User: Which surface of this integrase from Alphaproteobacteria does the nanobody cover?

Target: MIEIISDLPVSSLRQRMIDEMNMRRFARKTQIDYIRHVERFAYYLGRPPDTATPEDLRQFQIDQRDAGVGLPTMNSIVSALRFFFTRTLDRPDLSRRLYWTCNGCIIASLQSSVRLR

Starting nanobody: EVQLLESGGGLVQPGGSLRLSCAASGRISKIYAMAWFRQAPGKERELVSEIFGSGYIQYADSVKGRFTISRDNSKNTLYLQMNSLKPEDTAVYYCNAFLRVSGGVGDYWGQGTLVTVSS

In silico complex, binder last:
């Protein structure tokens, strides 16, 4: 297991995400929730989050589903990660690879919501 | 099987202090983060503080400067030092861990410990 936590790249990405949320006037509670979801993902990944690949995202969601993480929680995490990839990393291609989950439906990853059908 | 066991709750007067503990046990492959949440009567559960595997720490604005989260690596134990307690801190406090077991990565929760701050 390799933990790559660098003060330079990771702390800079965190601050950039905070700045993006401040410019959009996110409530403090929302900012804290988004940061915690991104931080948990980054440490799960074991590499700087800007090195994430579509397969990393797929496996992360599979691991959460296999551990029984509920749909509201999984979708809350998707919201945070899509914001991070789109606004902080300028990687909307990665945001499109995050799948929303819902009971009894197949969902393609899109920029907005589980209502696409 | 993973267990999170909280302790240290109780009744305290305003301005007082308490220290909560949470011991994690079971077959855990890796702990990615540990956190304290609280739920007051009639309110939604809210994050109090989280410590991540990287060492980064977050606090809710309402507790900054009064609460200190810490972790004992040798015991897989999470602590919350609560100083200058106020009646609005009254809640059931829950330990949370984001961790890997064989077959998945997810959140685990303790059963909670009650903290009551009243004069």

Expert: It covers a mostly helical face, where the target's R36 and R40 lie near aromatic Y43, Y44 and F60 and acidic E39 and D63. Residues are numbered sequentially along each chain, without an antibody numbering scheme. All structures and binding effects here are computed predictions, and none is a laboratory measurement.

User: What does Y32→V do in the binder's CDR1?

Expert: The tyrosine rests against the target's Y43 and Y44. With valine, predicted affinity falls. It keeps Y43 but loses Y44, probably for lack of reach, and CDR3 gives up its salt bridge and backbone hydrogen bond to the target's D63. The starting design remains the incumbent, the best so far.

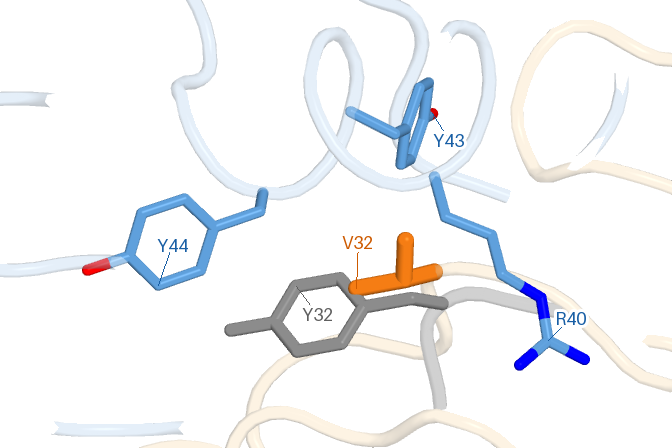
Y32→V beside R40, Y43 and Y44, with the old side chain gray, the new one orange and target residues blue. Each close-up shows one of several predicted models, with close polar atoms joined by dashes; the text counts only contacts that most of the models share.

User: And Y56→F, in CDR2?

Expert: Y56 lies against the target's R14 and E39. Predicted binding is essentially unchanged. Phenylalanine keeps both and also meets I35, suggesting that the hydroxyl adds little. The incumbent keeps its tyrosine.

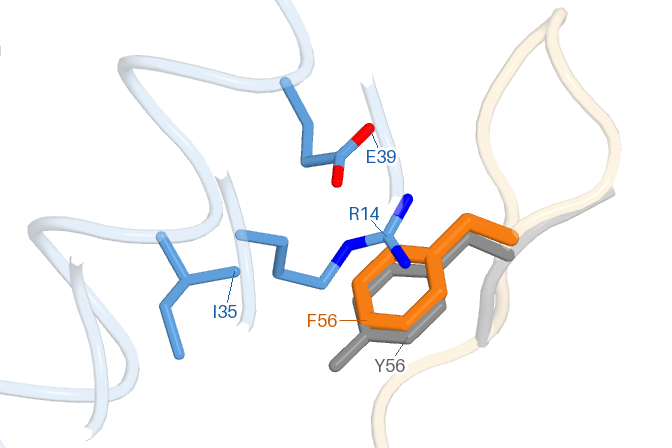
Y56→F with the target's R14, I35 and E39.

User: What about S54→N in the same loop?

Expert: The serine only grazes the target's E39 and Y43. The modelled interaction gets much weaker. Asparagine leans on Y43 and hydrogen-bonds to it, while the binder's F52 gains contact with that ring and K30 loses it. These contacts do not explain so large a drop.

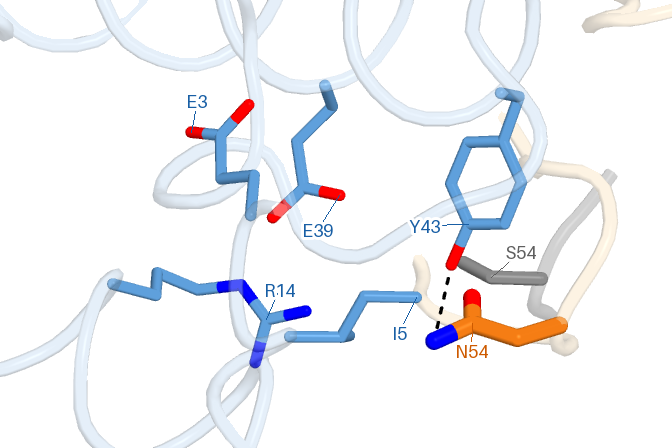
S54→N among target residues including R14, E39 and Y43.

User: How does F98→D fare in CDR3?

Expert: F98 sits against the target's R40 and F60. The calculation strongly disfavors this substitution and finds no reliable placement for the binder. Aspartate might seem a natural partner for arginine, but it probably cannot replace a broad ring covering both residues.

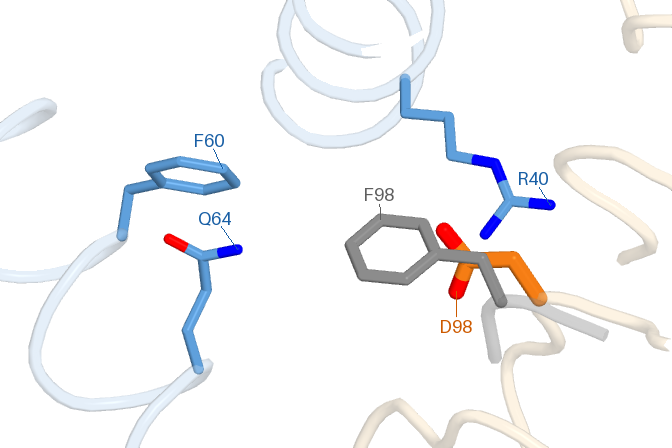
F98→D with the target's R40, F60 and Q64.

User: What happens with R100→Y?

Expert: This CDR3 arginine forms a salt bridge with the target's D63. Predicted binding is reduced. Tyrosine only brushes D63, and new contacts elsewhere, including a hydrogen bond from the binder's S54 to the target's E39, apparently fail to make up for the lost charge pair.

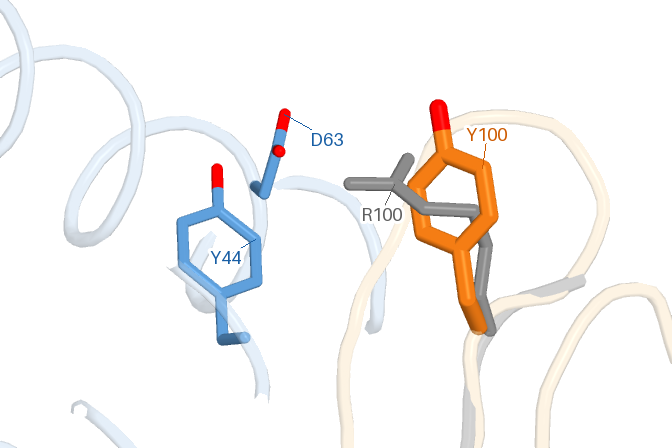
R100→Y near the target's Y44 and D63.

User: And V105→Y, further along CDR3?

Expert: The valine nestles against the target's Y44 and D63, and its backbone hydrogen-bonds to that of D63. Predicted affinity falls sharply, and the complex has no dependable pose. With the backbones so close, there may be too little room for a ring.

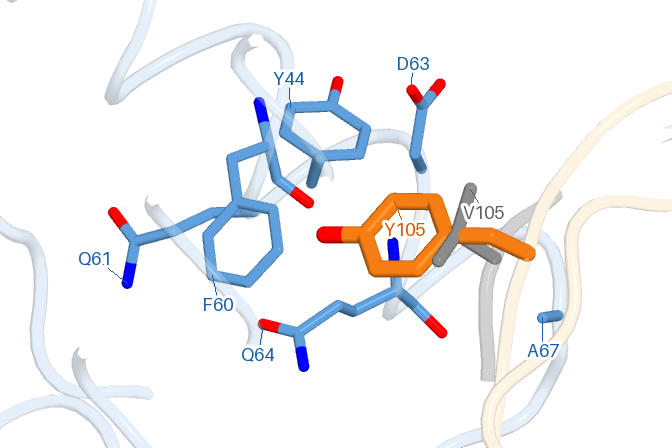
V105→Y laid onto the earlier design's pose, near target residues including Y44, F60 and D63.

User: What does F52→E do?

Expert: This CDR2 ring lies across the target's R36, E39 and R40. The substitution is expected to hurt badly, and the binding arrangement becomes uncertain. Glutamate could pair with the arginines, but it removes a flat packing surface and brings negative charge toward E39, either of which may be responsible.

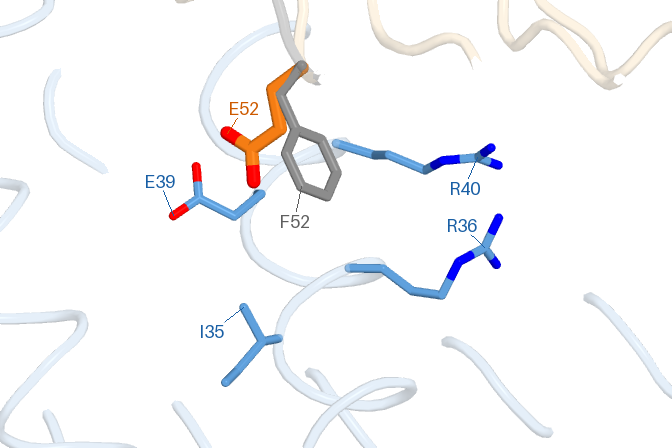
F52→E laid onto the earlier design's pose, with the target's I35, R36, E39 and R40.

User: What about F98→L?

Expert: This again replaces the ring that meets the target's R40 and F60. Predicted binding is greatly reduced, with no trustworthy pose. Since leucine fares poorly too, hydrophobicity alone seems insufficient. The site probably needs an aromatic face, which can stack against arginine and phenylalanine alike.

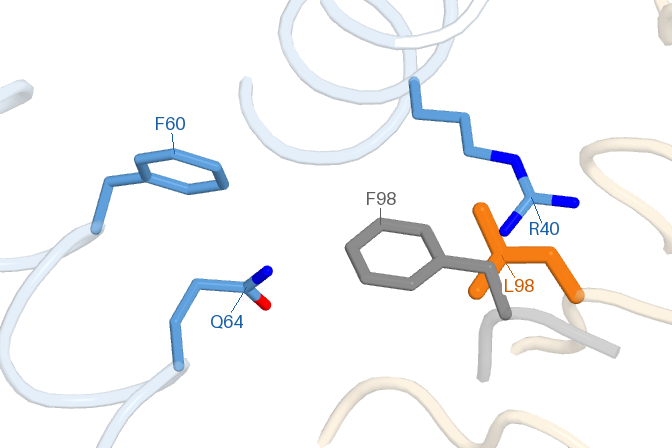
F98→L with the target's R40, F60 and Q64.

User: And V105→R?

Expert: The incumbent's valine contacts the target's Y44 and D63, alongside the backbone hydrogen bond. The modelled interaction gets far weaker, and no convincing complex emerges. Despite the nearby acid, arginine is probably too large for this spot, like tyrosine.

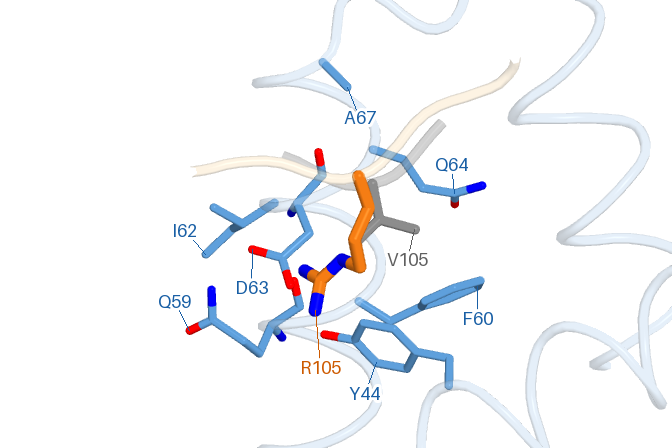
V105→R laid onto the earlier design's pose, near target residues including Y44, D63 and Q64.

User: How does G103→R fare in CDR3?

Expert: The glycine makes only glancing contact with the target's D63, D66 and A67. Predicted affinity rises, and this variant becomes the incumbent. Arginine settles against D66, without a salt bridge, and the pose shifts. The binder's framework residues E44 and L47 now reach the target's K29 and I32. Meanwhile, the binder's K30 leaves Y43, F52 leaves R36, and E50 loses its salt bridge to R36 and approaches E39. The gain may come from positive charge on an acidic patch, from the repositioning, or from both.

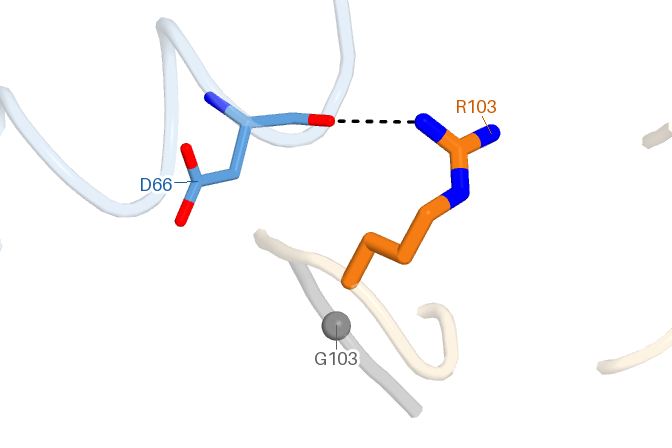
G103→R beside the target's D66.

User: With R103 carried forward, what does E50→T do?

Expert: This CDR2 glutamate pairs with the target's R40 but also sits near the like-charged E39. Threonine is heavily disfavored by the calculation, which cannot place the binder with confidence. The salt bridge is probably worth much more than any relief from repulsion.

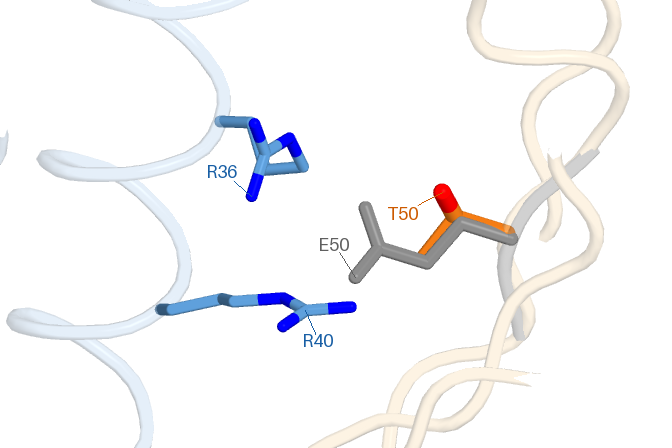
E50→T laid onto the earlier design's pose, with the target's R36 and R40.

User: What about Y32→D?

Expert: The binder's tyrosine still spans the target's Y43 and Y44. Predicted binding is severely reduced. The nanobody adopts a different pose, with aspartate touching only Y43. Valine also loses Y44, so a large ring seems necessary to reach both, and a charge beside these aromatics may add to the cost.

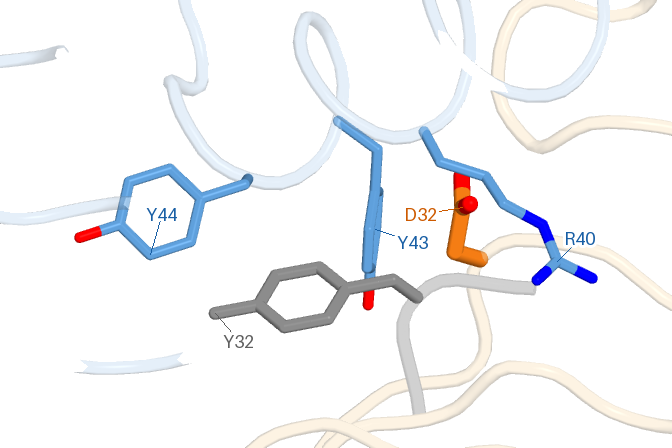
Y32→D with the target's R40, Y43 and Y44.

User: And G106→Q in CDR3?

Expert: The glycine skims the target's A67 and V69. The modelled interaction gets much weaker. Glutamine makes only faint contact with A67, and the pose shifts, restoring the binder's E50 and F52 contacts with R36 but losing the framework contacts with K29 and I32. The loop may need glycine's small size or backbone freedom.

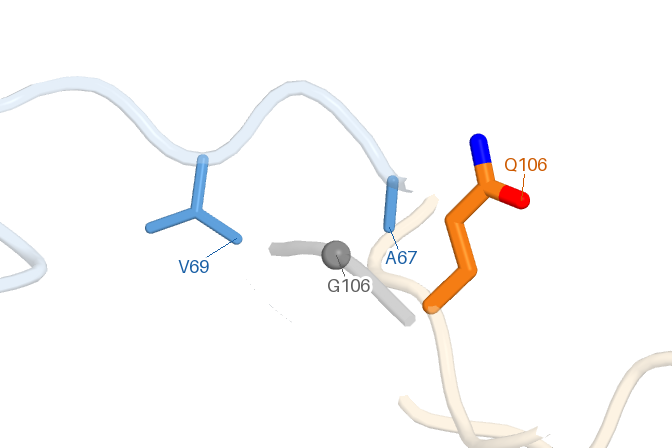
G106→Q near the target's A67 and V69.

User: What happens with D107→E?

Expert: This CDR3 aspartate forms a salt bridge with the target's R40. Predicted affinity falls. Glutamate pairs with both R36 and R40, but the binder moves, so that its E44 leaves the target's K29 and its F52 leaves Y43. The shorter acid probably holds the loop at a better distance, and an extra salt bridge is no guarantee of improvement.

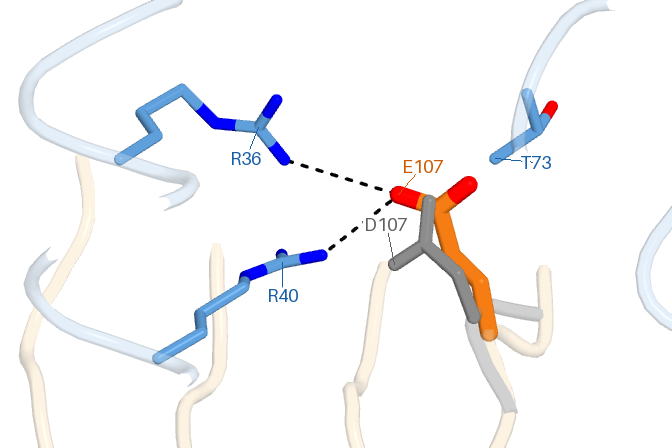
D107→E with the target's R36, R40 and T73.

User: How does G53→S fare in CDR2?

Expert: The glycine has no consistent contact with the target. Serine is expected to help, and this variant becomes the incumbent. It only just reaches the target's Y43, too lightly to explain the gain. Serine allows fewer backbone conformations than glycine, so it may steady the loop between the binder's F52 and S54.

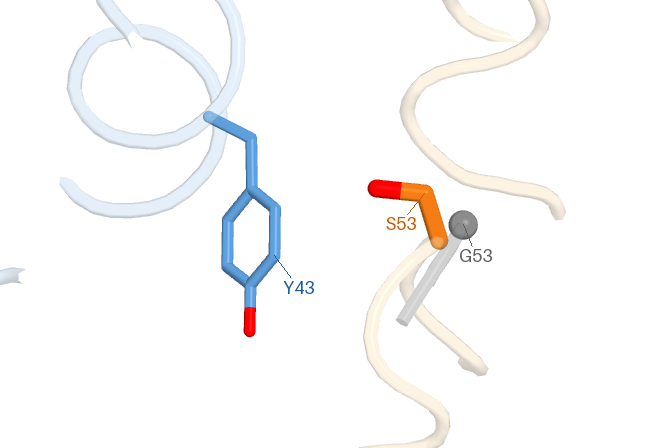
G53→S beside the target's Y43.

User: With S53 and R103 in place, what does Q58→R do?

Expert: In the incumbent, this CDR2 glutamine hydrogen-bonds to the target's E39. Predicted binding stays about level, so glutamine is retained. Arginine forms a salt bridge with E39 but also presses against the positively charged R14, and attraction and repulsion may cancel.

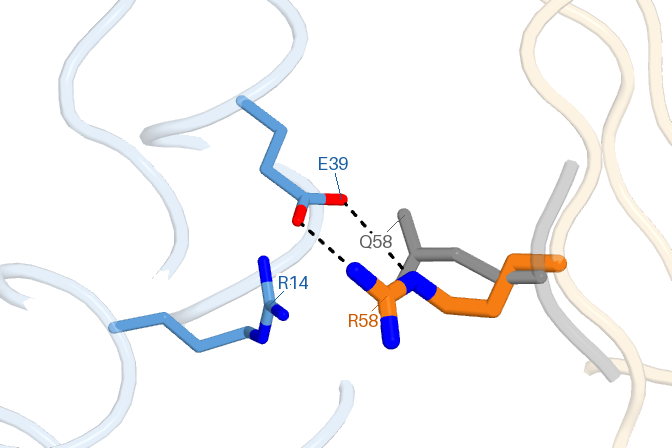
Q58→R with the target's R14 and E39.

User: And K30→R in CDR1?

Expert: By now the lysine has no lasting contact with the target. Predicted affinity drops steeply. Arginine finds no stable partner either. Elsewhere, the binder's Y56 gains a hydrogen bond to the target's R14, and its E44 leaves K29. The contacts give no clear reason for a loss this large.

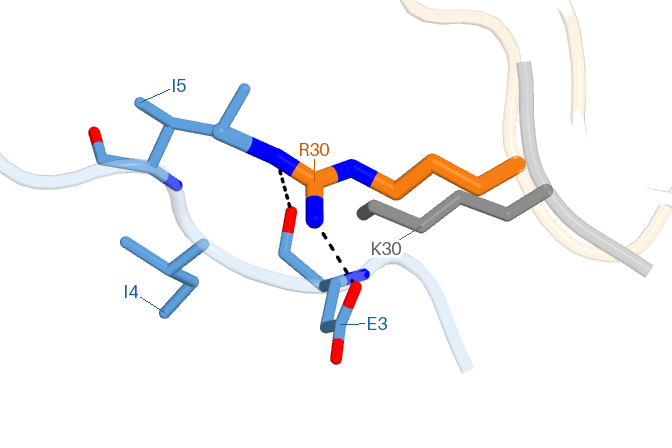
K30→R with the target's E3, I4 and I5.

User: What about V105→A?

Expert: The valine still fits against the target's Y44 and D63, with its backbone bonded to D63. The calculation strongly disfavors alanine. It keeps Y44 and the backbone hydrogen bond, and adds another to Q64, but no longer packs against D63. Together with tyrosine and arginine, this suggests a narrow size preference, with valine filling the space without crowding it.

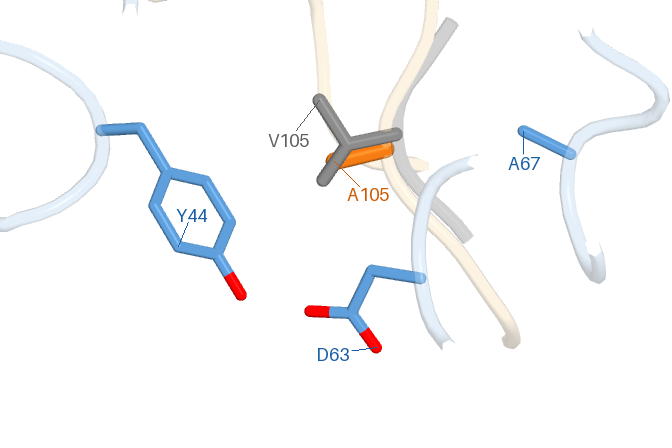
V105→A with the target's Y44, D63 and A67.

User: Which design comes out best overall?

Expert: The one carrying G53→S + G103→R. Its predicted binding is greatly improved over the start, and its interface is modelled with confidence. Neither new side chain is among its steady contacts, so both may act indirectly.

Final nanobody: EVQLLESGGGLVQPGGSLRLSCAASGRISKIYAMAWFRQAPGKERELVSEIFSSGYIQYADSVKGRFTISRDNSKNTLYLQMNSLKPEDTAVYYCNAFLRVSRGVGDYWGQGTLVTVSS

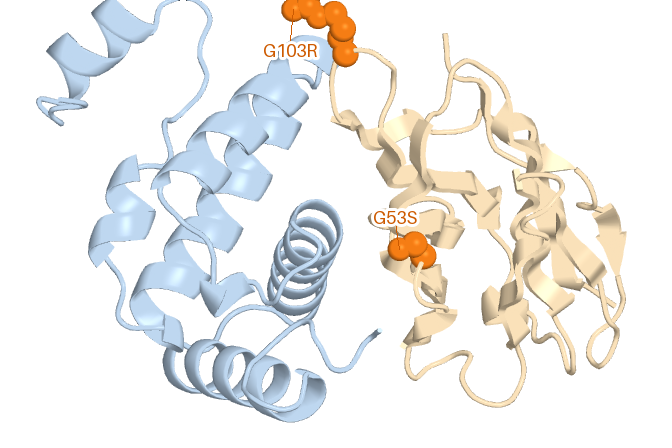
The whole final complex, with the target pale blue, the binder pale orange and side chains that differ from the start as orange spheres.

User: What does this target want from a binder?

Expert: The predictions favor surrounding the target's R40 with the binder's acidic E50 and D107, hydrogen-bonding N96 and aromatic F98, which also meets Y44 and F60. They favor rings at binder positions 32 and 52, with Y32 spanning the target's Y43 and Y44, and F52 lying against E39 and Y43. At the target's D63, they favor the binder's R100 for charge pairing and V105 for a close fit and a backbone hydrogen bond.

Around that core, the calculation prefers serine at binder positions 53 and 54, arginine at 103, glycine at 106 and, for unclear reasons, lysine over arginine at 30. It tolerates phenylalanine at 56 and arginine at 58. It argues against replacing the core rings with acids or aliphatic side chains, removing the charge at 50 or 100, lengthening the acid at 107, and making position 105 either bulkier or smaller.